Fitting an antibody to a phosphopantetheine binding protein

The surface this antibody covers is a helical patch with an adjoining loop, on a phosphopantetheine binding protein from Streptomycetaceae. One part is mostly hydrophobic, interrupted by an arginine, while the other is rich in acidic side chains.

The target sequence is: MTAPMSSGPTLQEFTALCADILGVPELAPESNFFDEGGDSISAARLAVELDERWELQIDMFEIFTAANIHELHSGMSEALSVE

The binder is an antibody Fv, starting from: VH: EVQLQQSGAELVKPGASVKLSCTASGFILFNSNMHWVKQRPEQGLEWIGRIEVILSDAKYDPKFQGKATITADTSSNTAYLQLSSLTSEDTAVYYCARIRDLRYWGQGTTLTVSS VL: DIVLTQSQKFMSTSVGDRVSVTCKASQNVGDDLAWYQQKPGQSPKALIYSASSRASGVPDRFTGSGSGTDFTLTISNVQSEDLAEYFCQQNSRDPFTFGGGTKLEIK

Modelled complex:
Amino acid sequence: MTAPMSSGPTLQEFTALCADILGVPELAPESNFFDEGGDSISAARLAVELDERWELQIDMFEIFTAANIHELHSGMSEALSVE
Amino acid sequence: EVQLQQSGAELVKPGASVKLSCTASGFILFNSNMHWVKQRPEQGLEWIGRIEVILSDAKYDPKFQGKATITADTSSNTAYLQLSSLTSEDTAVYYCARIRDLRYWGQGTTLTVSS
Amino acid sequence: DIVLTQSQKFMSTSVGDRVSVTCKASQNVGDDLAWYQQKPGQSPKALIYSASSRASGVPDRFTGSGSGTDFTLTISNVQSEDLAEYFCQQNSRDPFTFGGGTKLEIK
């Protein structure tokens, strides 16, 4: 089963992707990606995986500036619903 | 719309090197992977490798280690496949393709290696 | 390397028929199996990804099924424009590999 291109990931899917990239068993959506061990390389991997899985291209600046995973996901969802 | 525009056909001599290009439109190459595939009539389709452009990290099928080098130039939204020490076995059509399930393909570049 | 075997290299059918192209993987690839169509003189075109998901613009007469090691591309109500070669591809593990292809002829 694949997500529709215009939908992007659910919060649960996005949080699981972040956990997988960081190599941790689980994350809370309220966690900050970088506080949980993220760096510029893992942020780049996150950007690539969003493109590969959902054709969603995100600026790494948005990853660096989000307060937590939940807010990063919310920002992506707003971008997808533009117009 | 996503389009992958490849460079034109090449006729080269054995022992030379060649650099094939694939220019993307409709998406930003920097945030994506680009794959290269070789096709010969009797050997079918062979995956050469991919580049994760944002990481400047290329992965290759071991059969192409030392033969192929995959690079990208983000300013021109273009990926490259360089093939070295060319032999007749390198005569093929080469495709670039986007996304790991290869949903988008370029038109192909025919390379002929002939003495 | 994961070997993908398409046991039928050639198939012949008629407009309106139902035809099935098979692909067997040497190792479990889960759902990481795609199908491509290549018409003479053209680039491959994606038909199916993730074993059963239809790519954009692909008619619903093309369906993919299977999981693990055994996969099938089914073409219902075959049309004359379906004259092509069909191959499977796995993207579960590097290196990605392709099946040898199945050429479909329309009588």
């Amino acid at each position: 089963m694949t997500a529709p291109m215009s939908s992007g990931p659910t919060l649960q899917e996005f949080t699981a992707l972040c956990a997988d990239i960081l190599g941790v068993p689980e994350l809370a959506p309220e966690s900050n990606f970088f506080d949980e061990g993220g760096d510029s390389i893992s942020a780049a991997r996150l950007a690539v995986e969003l493109d590969e899985r959902w054709e969603l291209q995100i600026d790494m600046f948005e990853i660096f500036t989000a307060a937590n995973i939940h807010e990063l996901h919310s920002g992506m969802s707003e971008a997808l619903s533009v117009e | 719309e996503v389009q992958l525009q490849q460079s034109g056909a090449e006729l080269v001599k054995p022992g030379a090197s060649v650099k094939l290009s694939c220019t993307a439109s409709g998406f930003i190459l920097f945030n994506s992977n680009m794959h290269w595939v070789k096709q010969r009539p009797e050997q079918g389709l062979e995956w050469i490798g991919r580049i994760e452009v944002i990481l400047s990290d290329a992965k290759y099928d071991p059969k192409f280690q030392g033969k192929a080098t995959i690079t990208a130039d983000t300013s021109s939204n273009t990926a490259y496949l360089q093939l070295s020490s060319l032999t007749s076995e390198d005569t093929a059509v080469y495709y670039c393709a986007r996304i790991r399930d290869l949903r988008y393909w370029g038109q192909g570049t025919t390379l002929t290696v002939s003495s | 390397d994961i070997v993908l075997t398409q046991s039928q290299k050639f198939m012949s059918t008629s407009v309106g028929d139902r035809v099935s192209v098979t692909c067997k993987a040497s190792q479990n690839v889960g759902d990481d199996l795609a199908w491509y169509q290549q018409k003479p003189g053209q680039s491959p075109k994606a038909l199916i990804y993730s074993a059963s998901s239809r790519a954009s613009g692909v008619p619903d007469r093309f369906t993919g099924s299977g999981s693990g090691t055994d996969f099938t591309l089914t073409i219902s109500n075959v049309q004359s424009e379906d004259l092509a070669e069909y191959f499977c591809q796995q993207n579960s593990r590097d290196p990605f590999t392709f099946g040898g292809g199945t050429k479909l002829e329309i009588k």

Binder residues are marked HC or LC for heavy or light chain, and numbering runs sequentially along each chain. All structures and binding effects here are computed with a model rather than measured. Each mutant is compared with the parent sequence, meaning the best design so far.

1. What happens when HC R98L puts leucine in place of an arginine in CDR-H3? The modelled interface deteriorates, and the mutation is dropped. The arginine forms salt bridges with target D51 and E55, which an uncharged side chain cannot do. That probably explains the loss, although the mutant's structure is too uncertain to describe its contacts.

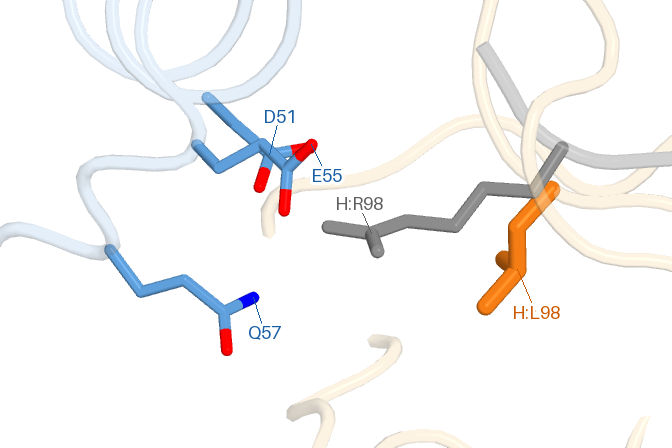
HC R98L, with the old side chain in gray, the new one in orange, and target D51, E55 and Q57 in blue. Here and below, any dashes link polar atoms that lie close in one sampled model; the text follows the consensus of the predictions, so the two can differ.

2. How does HC N33S, in CDR-H1, fare? It brings a predicted gain and joins the parent sequence. Asparagine rests against target E52 and hydrogen bonds to it, while serine keeps just the bond. HC R100 now leans on that glutamate, which may help, though the like-charged HC E52 also comes close to it.

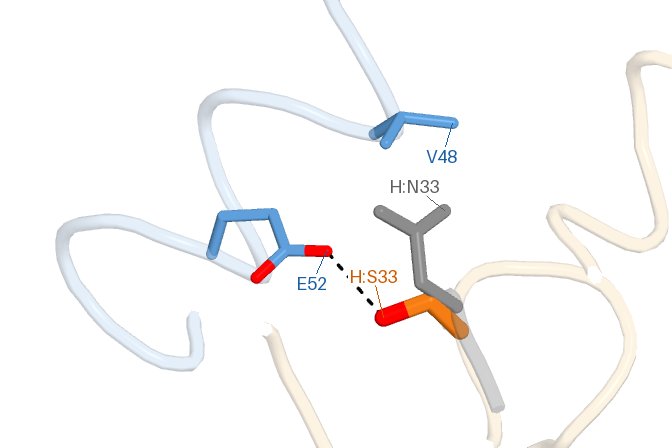
HC N33S beside target V48 and E52.

3. What about HC S32R, one position earlier? This mutant is a far poorer predicted binder, so serine stays. The small hydroxyl side chain hydrogen bonds to target D51, whereas the arginine mutant cannot be placed reliably. Arginine's charge suits an aspartate, but there may be no room for its bulk.

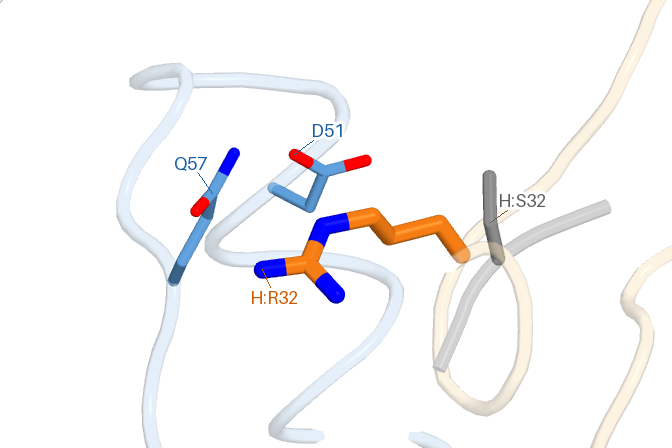
HC S32R with target D51 and Q57.

4. What does an aromatic ring do in CDR-H2, through HC L55F? The modelled interface improves, and the mutation is kept. Leucine lies against target A44, and phenylalanine reaches R45 as well, plausibly because a flat ring sits well along an arginine. Meanwhile, HC N31 trades contact with target Q57 for a hydrogen bond to the target I58 backbone.

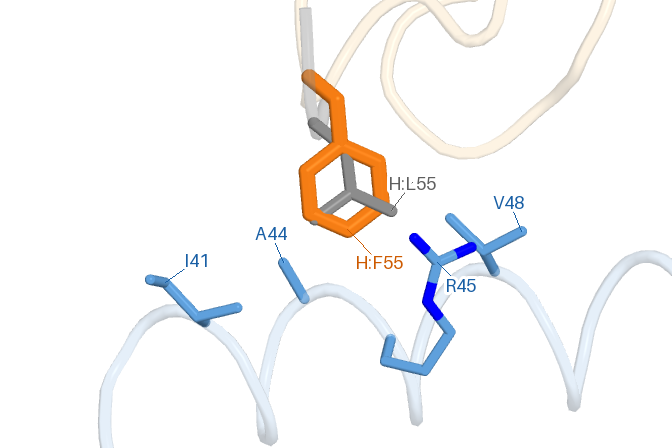
HC L55F among target I41, A44, R45 and V48.

5. Does moving a side chain's branch point matter, as in HC I99L? The mutant is superior by the score and becomes the parent sequence. In its parent, this CDR-H3 isoleucine contacts target E52, while leucine covers both E52 and E55. A closer fit along the glutamates' carbon stems may outweigh the lost hydrogen bond between HC S33 and target E52.

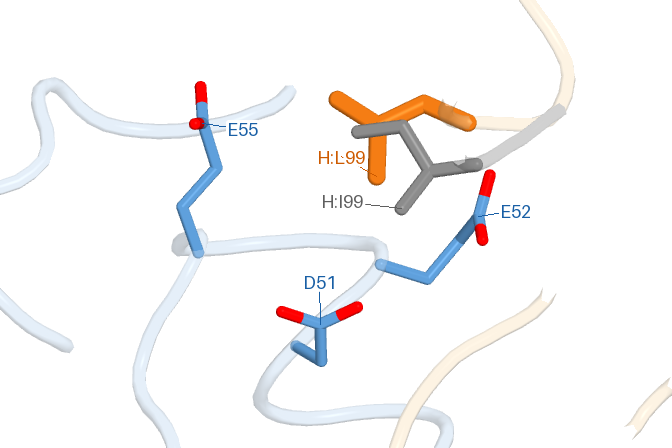
HC I99L next to target D51, E52 and E55.

6. What comes of making CDR-H1 more hydrophobic with HC N31F? Predicted binding is about the same, and asparagine remains. Its hydrogen bond to the target I58 backbone gives way to nonpolar contact between phenylalanine and target M60, apparently an even trade.

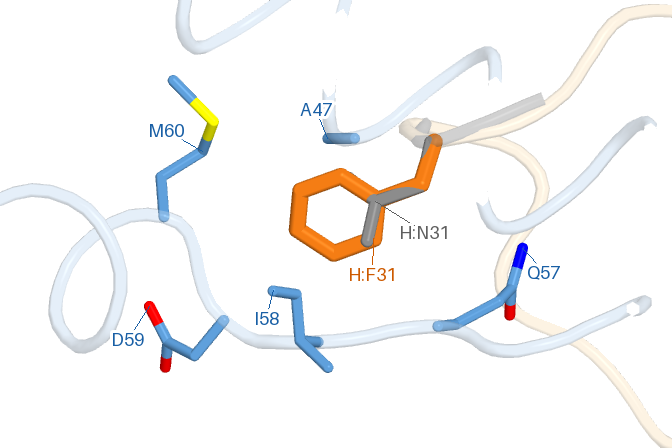
HC N31F with target A47, Q57, I58, D59 and M60.

7. How does the larger ring of HC F55W compare? It is inferior by the score and is set aside. Tryptophan keeps phenylalanine's contacts with target A44 and R45 and adds I41, while HC S33 regains its hydrogen bond to target E52. These contacts do not explain the loss, but they show that more contact need not mean a better prediction.

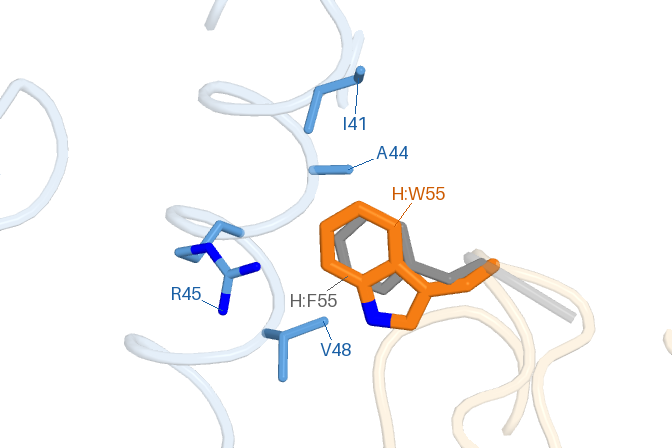
HC F55W against target I41, A44, R45 and V48.

8. What if HC D101Y removes a negative charge from CDR-H3? The result is a predicted loss, so aspartate stays. It only grazes target E52, and tyrosine merely brushes target E52, R53 and E55. Such faint contacts leave the cause unclear, though the aspartate might help shape its own loop.

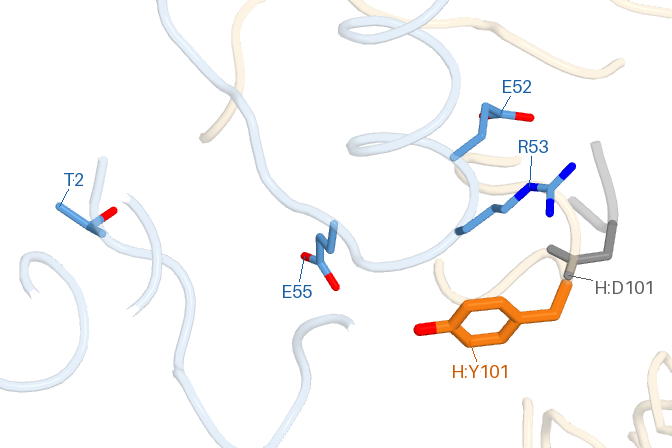
HC D101Y near target T2, E52, R53 and E55.

9. How is a positive charge received in CDR-H2, with HC F55R? The mutant is a poorer predicted binder and is discarded. Phenylalanine's fit against target A44 and R45 is replaced by an arginine close to R45, where repulsion is likely. HC E52 also loses its salt bridge to target R45, and HC N31 its bond to the target I58 backbone. New contacts from HC N31 to target Q57 and HC S33 to target E52 apparently do not compensate.

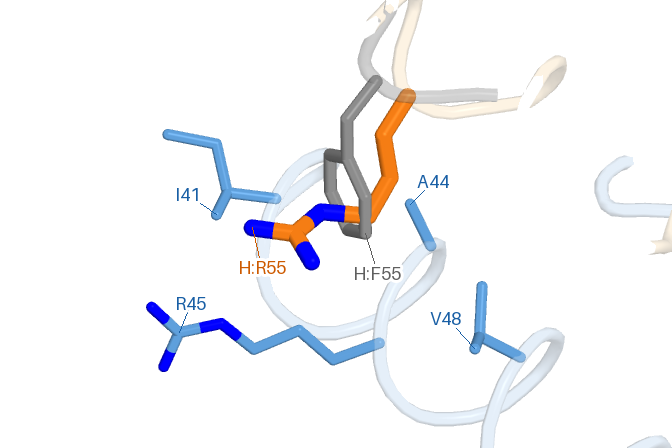
HC F55R facing target I41, A44, R45 and V48.

10. What does restoring the original asparagine with HC S33N do? The modelled interface holds roughly level, and serine is retained. Serine now only skims target E52, whereas asparagine hydrogen bonds to it. HC E52 gains contact with target V48, but HC R98 loses its salt bridge to target E55. Serine's earlier advantage seems to depend on the surrounding sequence.

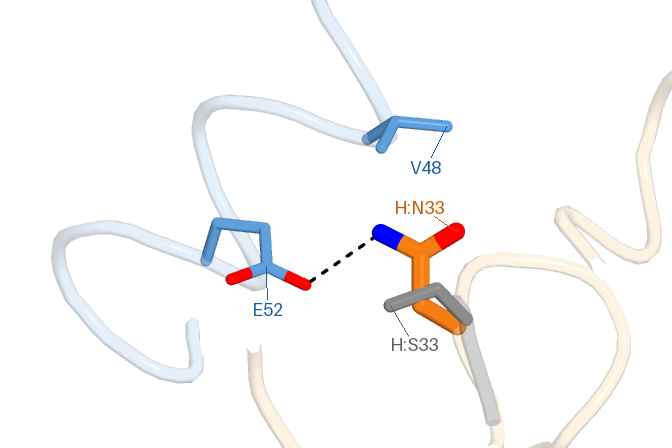
HC S33N alongside target V48 and E52.

11. Does the kind of positive side chain matter in HC R103K? The score hardly moves, so the parent sequence stands. Both residues form a salt bridge from CDR-H3 to target E55, suggesting that charge is what counts. Elsewhere, HC S33 gains a hydrogen bond to target E52, and HC R98 loses its bridge to target E55.

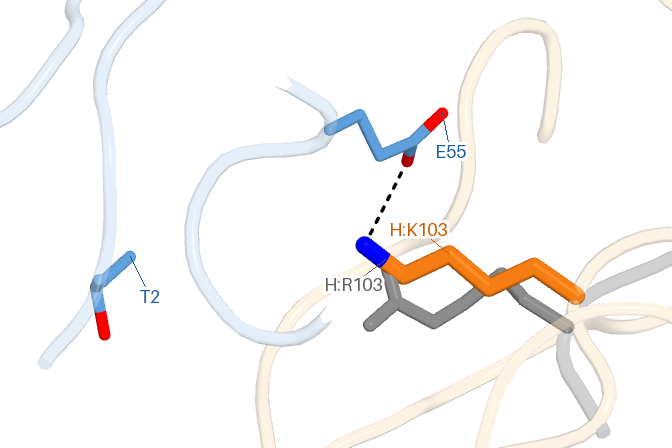
HC R103K with target T2 and E55.

12. What is the effect of LC Y49R, in the framework? There is no clear predicted gain or loss, and it is not adopted. Tyrosine makes no consistent contact, and arginine only just reaches target R53. Hydrogen bonds appear from HC S33 to target E52 and from HC R103 to that residue's backbone, without evident benefit.

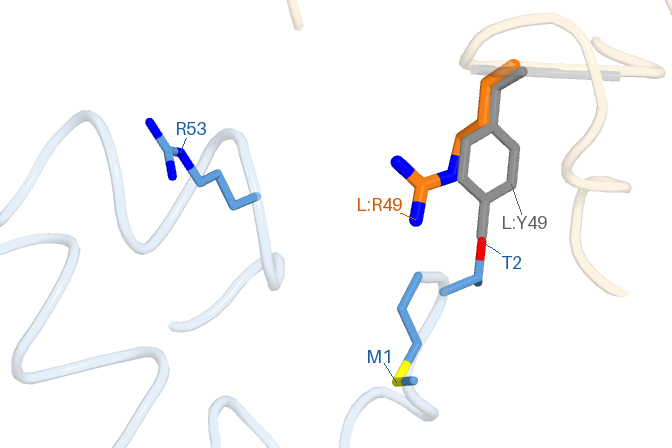
LC Y49R near target M1, T2 and R53.

13. How does the polar swap HC I28N play out in CDR-H1? It roughly ties with the parent sequence by the score, and isoleucine stays. Both residues hydrogen bond to target Q57 through their own backbone, which may be why the side chain matters little.

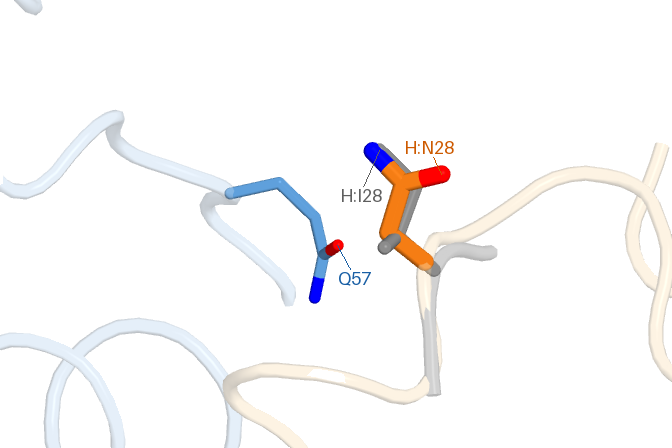
HC I28N beside target Q57.

14. What follows from HC M34I, in the same loop? Predicted binding is essentially unchanged, so methionine remains. Neither residue engages the target consistently. HC N31 picks up contact with target Q57 and HC S33 bonds to target E52, to no apparent effect.

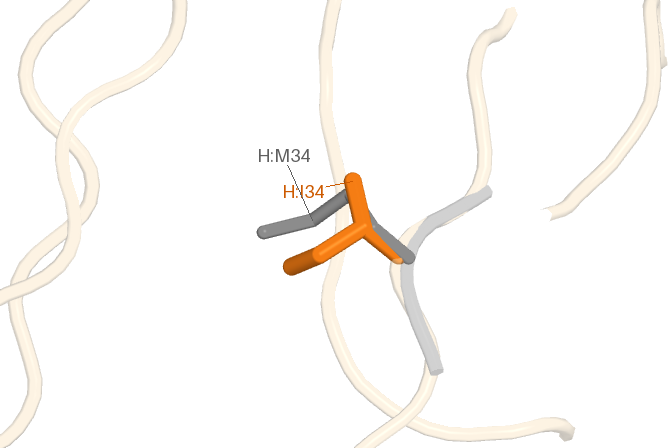
HC M34I, with no target residue close enough to be drawn.

15. What does adding a hydroxyl to the ring do, in HC F55Y? The modelled interface deteriorates, and phenylalanine stays. Tyrosine retains the contacts with target A44 and R45, adds V48, and hydrogen bonds to the R45 backbone. HC N31 and HC S33 gain contacts too. However, the salt bridge from HC E52 to target R45 disappears, which may cost more than these additions return.

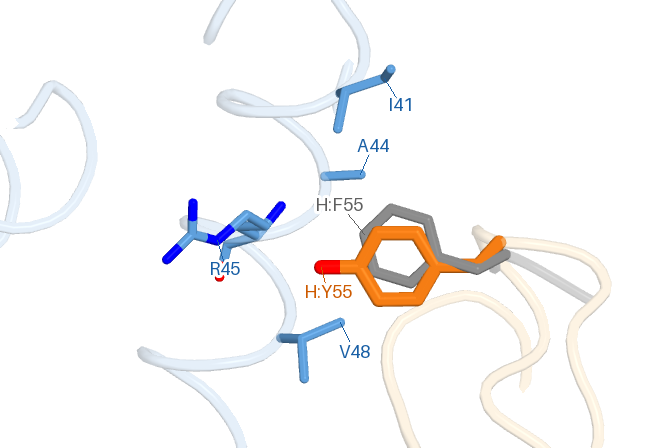
HC F55Y with target I41, A44, R45 and V48.

The best design combines HC N33S/L55F/I99L. It is a far better predicted binder than the start, and its interface is modelled with confidence.

Its sequence is: VH: EVQLQQSGAELVKPGASVKLSCTASGFILFNSSMHWVKQRPEQGLEWIGRIEVIFSDAKYDPKFQGKATITADTSSNTAYLQLSSLTSEDTAVYYCARLRDLRYWGQGTTLTVSS VL: DIVLTQSQKFMSTSVGDRVSVTCKASQNVGDDLAWYQQKPGQSPKALIYSASSRASGVPDRFTGSGSGTDFTLTISNVQSEDLAEYFCQQNSRDPFTFGGGTKLEIK

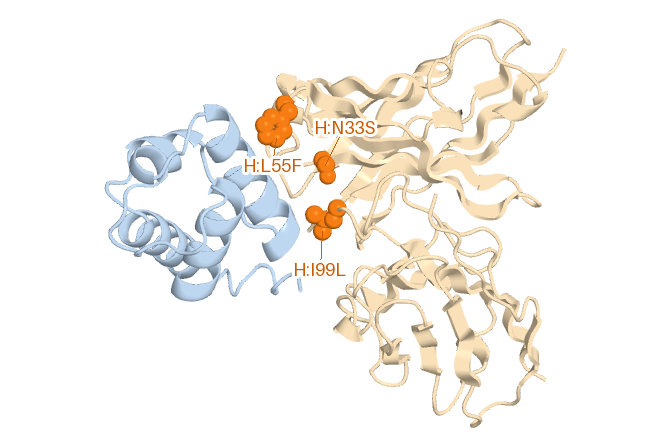
The whole final complex, with the target in pale blue, the binder in pale orange, and side chains that differ from the start as orange spheres.

On the acidic part of this target, the predictions favor positive charge and close packing. HC R98 pairs with target D51 and E55, and either arginine or lysine at HC 103 pairs with target E55. Leucine is preferred to isoleucine at HC 99, where it lies across target E52 and E55. HC R100 adds packing and a backbone hydrogen bond at target E52, while HC Y104 contacts and hydrogen bonds to target E55.

On the hydrophobic part, they favor nonpolar side chains: HC I54 covers target A44 and M60, and phenylalanine is the best residue tried at HC 55, beside the salt bridge from HC E52 to target R45. HC 28 and HC 31 hydrogen bond to the target's loop at Q57 and I58 but tolerate the swaps tried, and HC 33 accepts serine or asparagine in the final setting.

The predictions argue against tryptophan, tyrosine or arginine at HC 55, leucine at HC 98, tyrosine at HC 101 and, most strongly, arginine in place of the small serine at HC 32.